Q: The target is an SMI1/KNR4 family protein from Listeria, with this sequence: MERYVAMSTTQKEGVMLADLVKLEQELGIRFSSEYRELVQLVNAPEFGEWLFYPVKDARNLKKTFDDVARNTKLARENGLSNAFIAIAEDGTGDLLCLRIGNSGELLREVYVWLHETGECEQTYRDLGEMIRLQE

The starting minibinder is: MTSDELVEKLFPKANPEKRKQLLRAFRIVLRYLAKGKEDEARKYIRKFMRRKYGIVAKGVEMNSKELAKKVYNELLEIYLSQ

A: All structures and binding changes here are computed predictions, not measurements.

Q: The first round introduces K18V. What happens to binding?

A: Predicted binding decreases. Valine removes a positive charge from the binder's second helix, but neither version docks convincingly, so contacts offer no explanation.

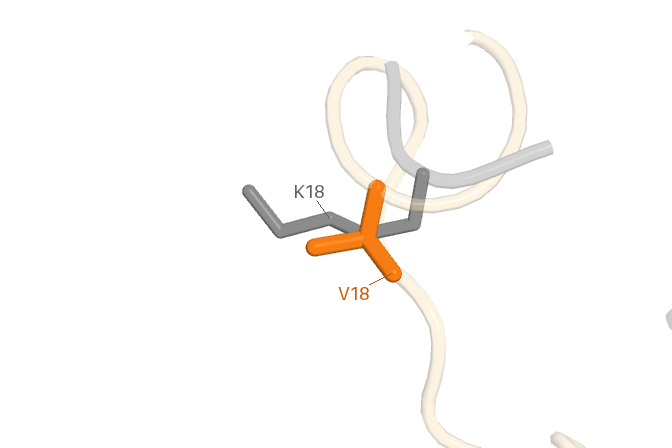
K18V, with no target residue near enough to draw; close-ups show old side chains in gray, new ones in orange and target residues in blue. Only one of the repeated predictions is pictured each time, with dashes for its possible hydrogen bonds; the text counts only contacts that most of the models share.

Q: Is I28R+L30I+Y32R neutral for binding?

A: No, it's predicted to be detrimental. The second helix gains two positive charges and a leucine becomes isoleucine, yet the binder still has no reliable placement.

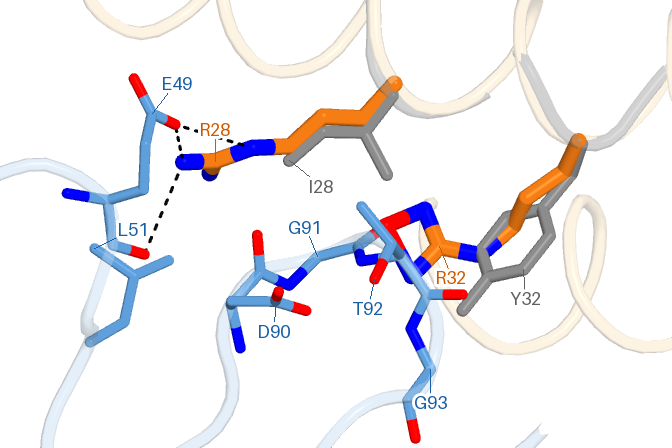
I28R and Y32R near target Glu49, Leu51 and Asp90 to Gly93, with the old binder overlaid on the new pose.

Q: If the binder carried R24Q, would binding get stronger?

A: No, it's expected to weaken. Glutamine keeps this second-helix site polar but removes its charge, and docking remains uncertain.

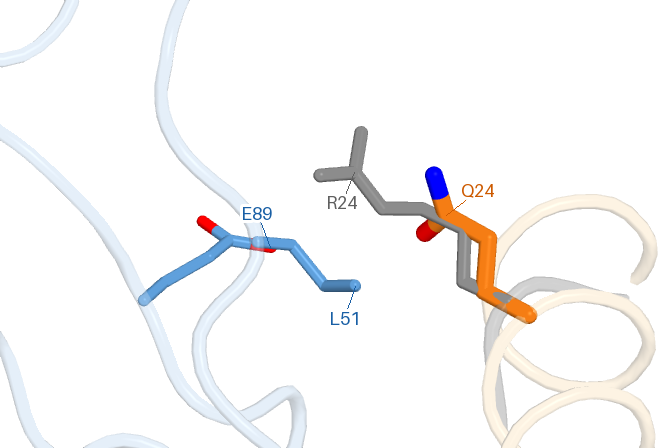
R24Q beside target Leu51 and Glu89.

Q: What is the expected outcome of Y44V+K52M?

A: Binding is likely impaired relative to the start. The third helix loses an aromatic ring and a charge, with no dependable contacts to implicate either.

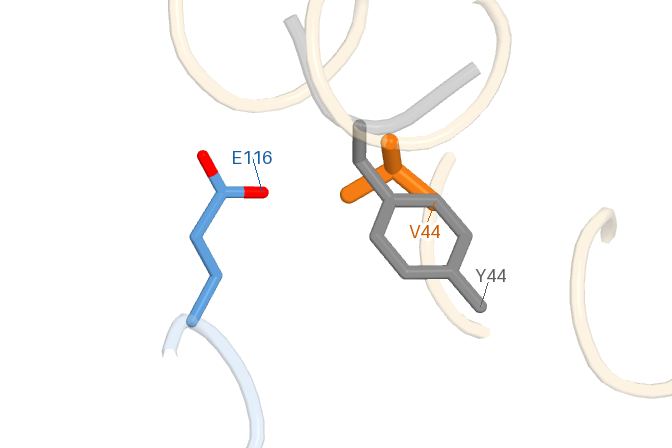
Y44V near target Glu116, with the old binder overlaid on the new pose.

Q: Does Y32G bind better or worse?

A: Worse, in the prediction. Glycine removes the side chain and tends to loosen helices, though without a credible pose the cause is unclear.

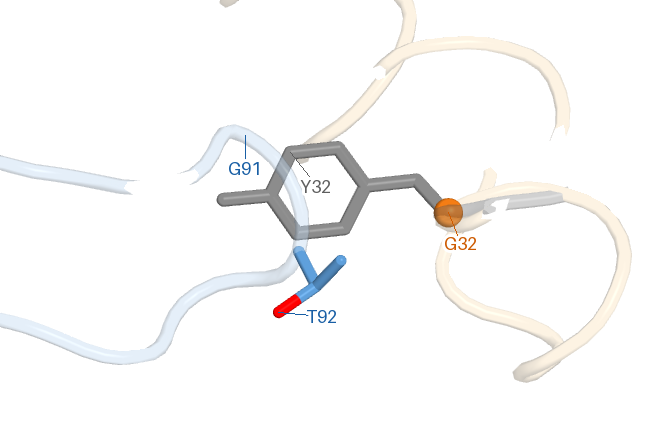
Y32G near target Gly91 and Thr92, with the old binder overlaid on the new pose.

Q: What happens with R31Q+Y32F?

A: Computed binding decreases. Neighbors in the second helix lose a charge and a hydroxyl, and no clear interface emerges.

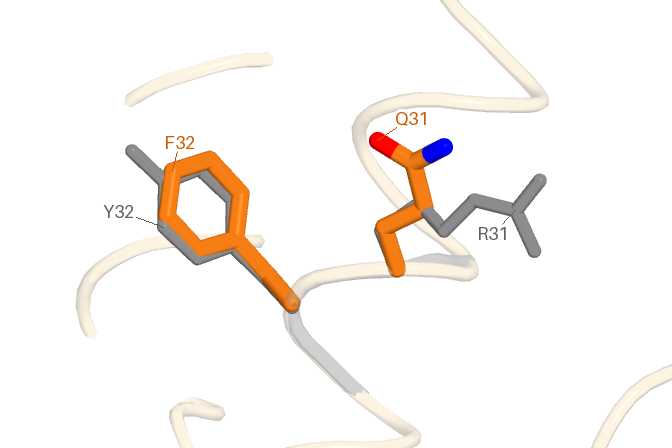
R31Q and Y32F, with the old binder overlaid on the new pose and no target residue near enough to draw.

Q: Is Y32F+R51M a neutral pair?

A: No, it's modelled as detrimental. Both changes make the binder more hydrophobic, one in the second helix and one in the third, without settling its placement.

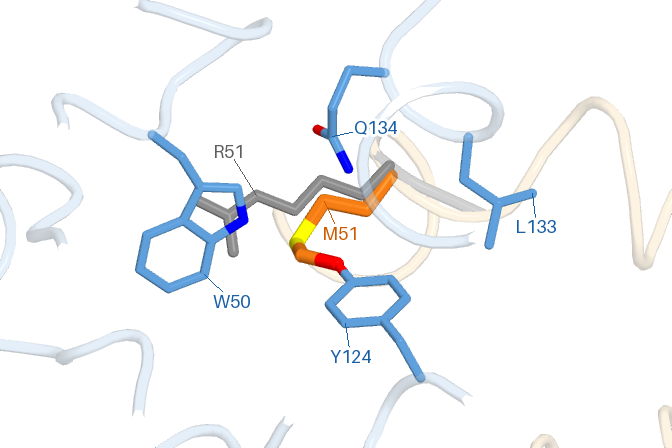
R51M near target Trp50, Tyr124, Leu133 and Gln134, with the old binder overlaid on the new pose.

Q: Would R24Q+K37H+Y44L strengthen binding?

A: No, predicted binding weakens. These changes reduce positive charge in the second helix and the following loop, and remove a ring from the third helix. Docking is again too uncertain to interpret.

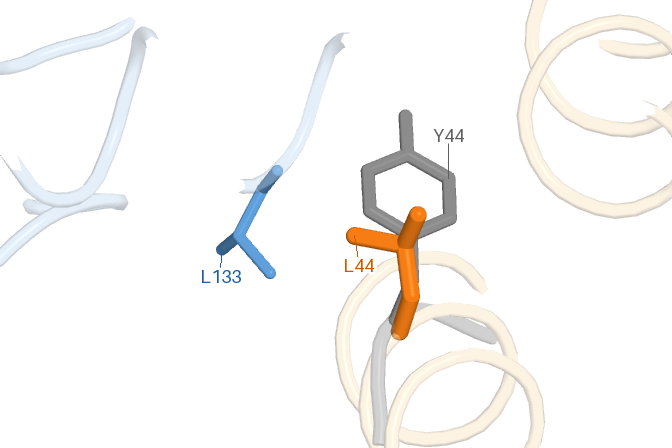
Y44L near target Leu133, with the old binder overlaid on the new pose.

Q: What should we expect from R27I+K35L?

A: Binding is likely impaired. Two basic residues in the second helix turn hydrophobic, and no trustworthy contacts appear. The starting design remains the current lead.

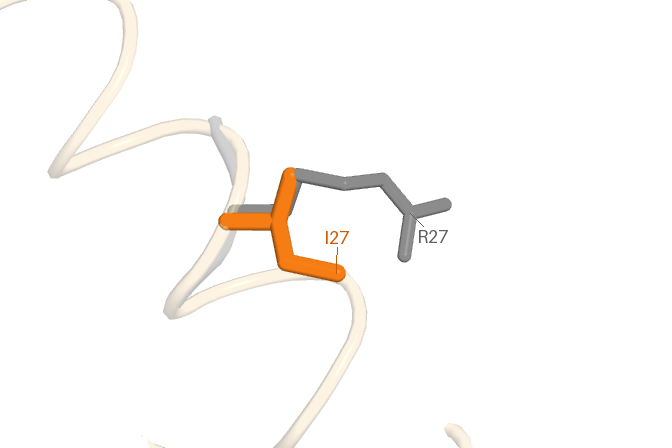
R27I, with the old binder overlaid on the new pose and no target residue near enough to draw.

Q: Does Y32H+R50M bind better or worse?

A: Better; predicted binding improves, and both changes carry forward. The binder now has a defined pose. Its His32 rests against target Glu49 and hydrogen-bonds to it, while Met50, in the third helix, makes no lasting contact. That points toward the histidine, although this round cannot separate the two.

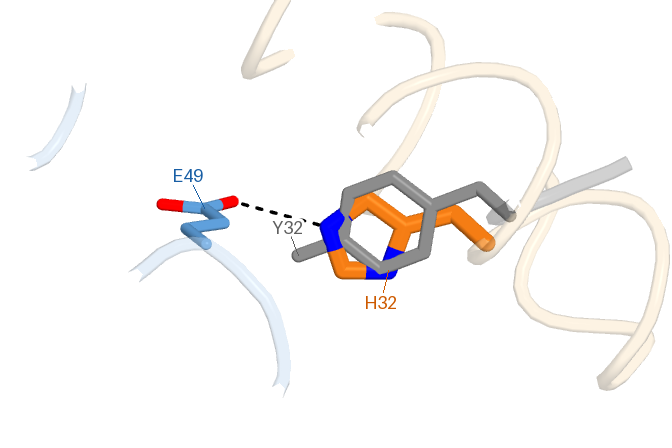
Y32H beside target Glu49.

Q: Add R31K to the current lead. What happens?

A: Predicted binding decreases. Binder Arg31 lies against target Thr9 and Gly48, and with lysine the pose becomes uncertain. The charge is unchanged, so arginine's reach or broad, flat tip may be what matters.

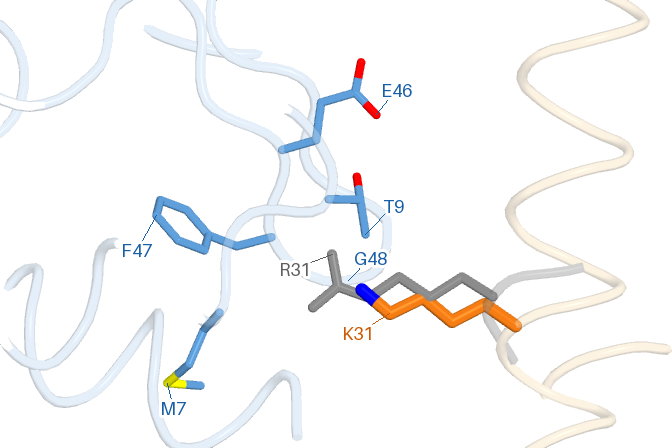
R31K beside target Met7, Thr9 and Glu46 to Gly48.

Q: Is I28D+K37R neutral?

A: No, it's predicted to be strongly detrimental, and the defined pose is lost. In the current lead, Ile28 packs against target Glu49 and Leu51, and Lys37 hydrogen-bonds to the target's Glu135 backbone. Aspartate would put a negative charge beside Glu49 in place of hydrophobic packing. That is a plausible cause, but K37R may contribute.

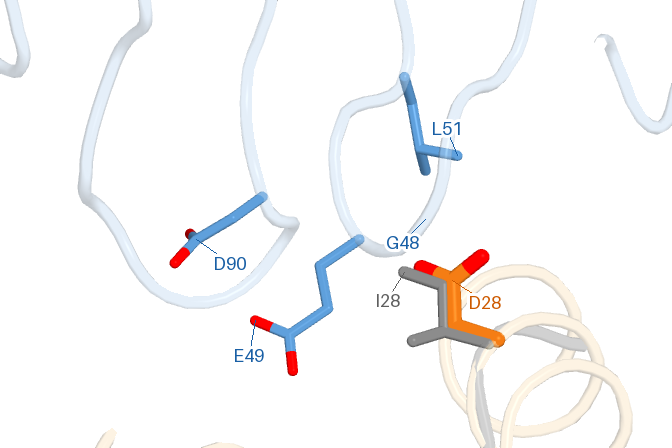
I28D near target Gly48, Glu49, Leu51 and Asp90, with the variant overlaid on the earlier pose.

Q: If the binder carried R31E+E40K, would binding get stronger?

A: No, it's expected to weaken sharply, leaving no reliable pose. Binder Glu40, in the third helix, only grazes target Glu49, so lysine there looks reasonable. But glutamate replaces the arginine resting on target Thr9 and Gly48, near acidic Glu46. Repulsion could explain the loss, though the two reversals are not separated.

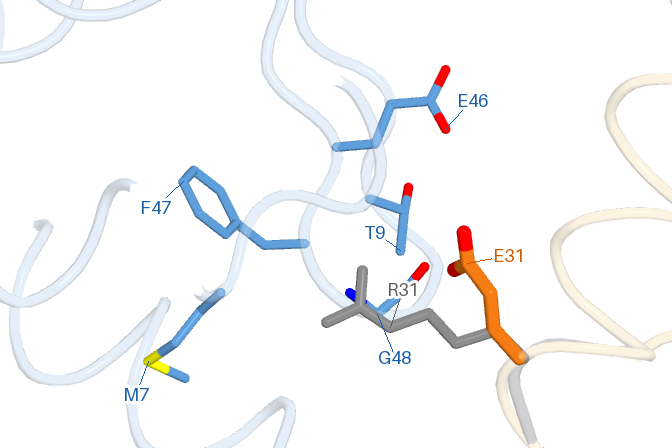
R31E near target Met7, Thr9 and Glu46 to Gly48, with the variant overlaid on the earlier pose.

Q: What is the expected outcome of H32F?

A: Binding is likely much impaired. Phenylalanine keeps a ring but cannot supply histidine's hydrogen bond to target Glu49, and docking becomes uncertain. Since the starting tyrosine also gives no clear pose, the site seems to suit a compact ring with a well-placed donor.

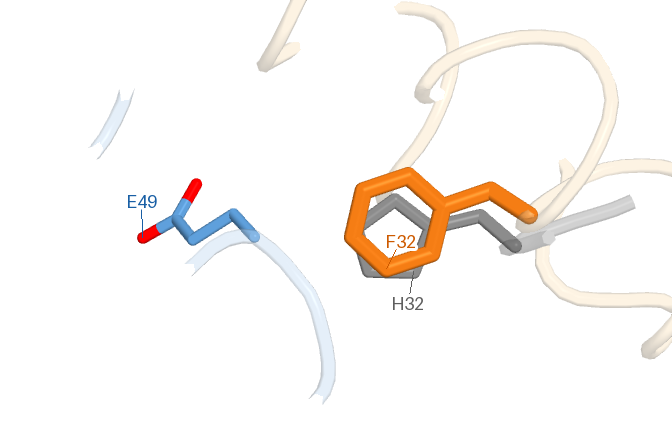
H32F beside target Glu49.

Q: Does K47Q bind better or worse?

A: Much worse, by the prediction. Lys47, in the binder's third helix, forms a salt bridge with target Asp90 and leans on Thr92. With neutral glutamine the pose no longer holds, suggesting that this charge pair anchors the helix.

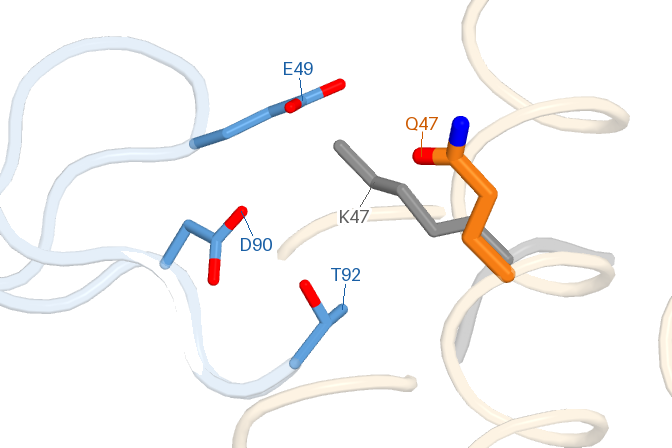
K47Q near target Glu49, Asp90 and Thr92, with the variant overlaid on the earlier pose.

Q: What happens to binding with R51F?

A: Predicted binding increases greatly, making this the current lead. Binder Arg51 forms salt bridges with target Asp94 and Glu116, hydrogen-bonds to Thr92, and packs against Thr92 and His115. Phenylalanine gives up the polar bonds and lies across Gly91, Thr92, Gly93 and His115. Glycines leave the backbone exposed, which probably suits a flat ring. Methionine brings no gain in the earlier Y32F+R51M round, but that binder has neither this ring nor His32.

Other contacts shift too. Binder Arg24 trades its salt bridge with target Glu89 for one with Glu46 and a hydrogen bond to the Glu49 backbone. Binder Ile28 leaves target Leu51, and Lys37 loses its bond to Glu135.

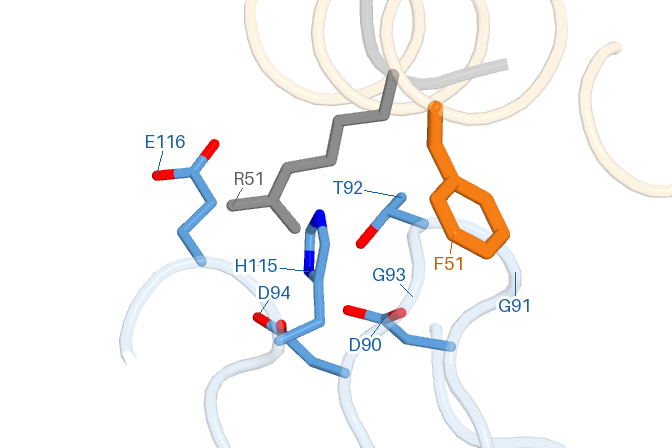
R51F beside target Asp90 to Asp94, His115 and Glu116.

Q: Is M50R+K52A+K69E neutral?

A: No, it's predicted to be beneficial, and all three carry forward. Where Met50 has no steady partner, the restored arginine forms a salt bridge with target Glu116, which Arg51 has vacated. Binder Lys47 also shows its salt bridge with target Asp90. Ala52 gives up a glancing contact with target Gly91, and position 69, in the fourth helix, has no lasting contact either way. Arg50 is the likeliest contributor, but it is not tested alone.

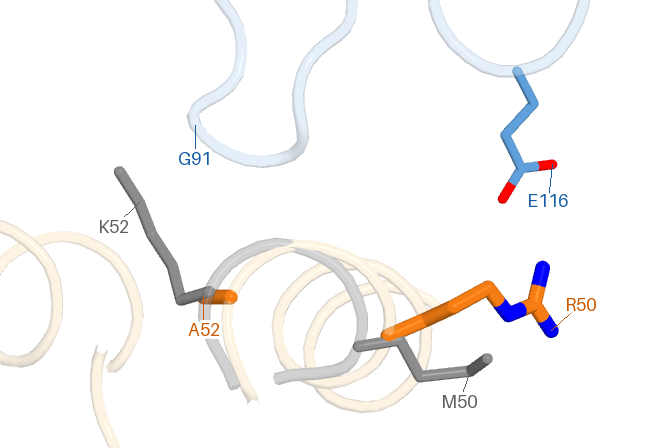
M50R and K52A near target Gly91 and Glu116.

Q: Would K43R+I55K make binding stronger?

A: Yes, it's expected to get stronger, and both third-helix changes are kept. Binder Lys43 has no steady partner, whereas arginine forms a salt bridge with target Glu49, perhaps through its longer reach. Position 55 makes no lasting contact as either residue, though a contribution from it cannot be excluded.

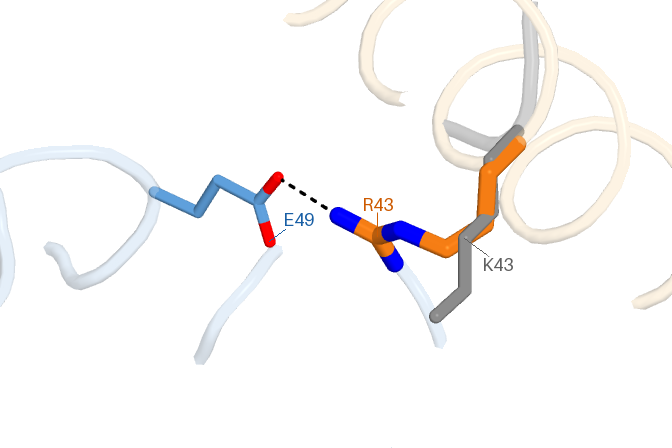
K43R beside target Glu49.

Q: Which design is best overall?

A: That last one, which is predicted to bind far better than the start and has a confidently modelled interface. It carries Y32H+K43R+R51F+K52A+I55K+K69E: MTSDELVEKLFPKANPEKRKQLLRAFRIVLRHLAKGKEDEARRYIRKFMRFAYGKVAKGVEMNSKELAEKVYNELLEIYLSQ

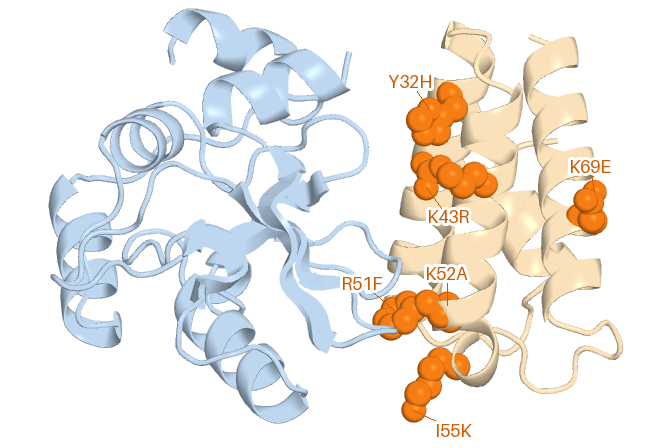
The final complex, with the target pale blue, the binder pale orange and side chains that differ from the start as orange spheres.

Q: What does this target want from a binder?

A: The predictions favor positive side chains facing its acidic loops and strand edges, with a few well-placed packing residues. On the binder's second helix, Arg24, Arg27 and Arg31 all pair with target Glu46, and Arg31 also hydrogen-bonds to the Gly48 backbone. Target Glu49 takes a hydrogen bond from His32, a salt bridge from Arg43, and packing from Ile28 and Tyr44. In the binder's loop, Lys37 again reaches the target's Glu135 backbone.

On the third helix, they favor lysine at 47 for target Asp90 and Asp94, arginine at 50 for Glu116, and phenylalanine at 51 over Gly91 to Gly93 and His115. That last position shows that a well-fitting ring can outdo salt bridges even on an acidic surface.

They disfavor lysine at 31, phenylalanine at 32 and losing the charge at 47. Acidic residues at 28 or 31 also look best avoided, although each appears only alongside another change. Binder Glu40 still sits close to the like-charged target Glu49, and whether replacing it alone would help remains open.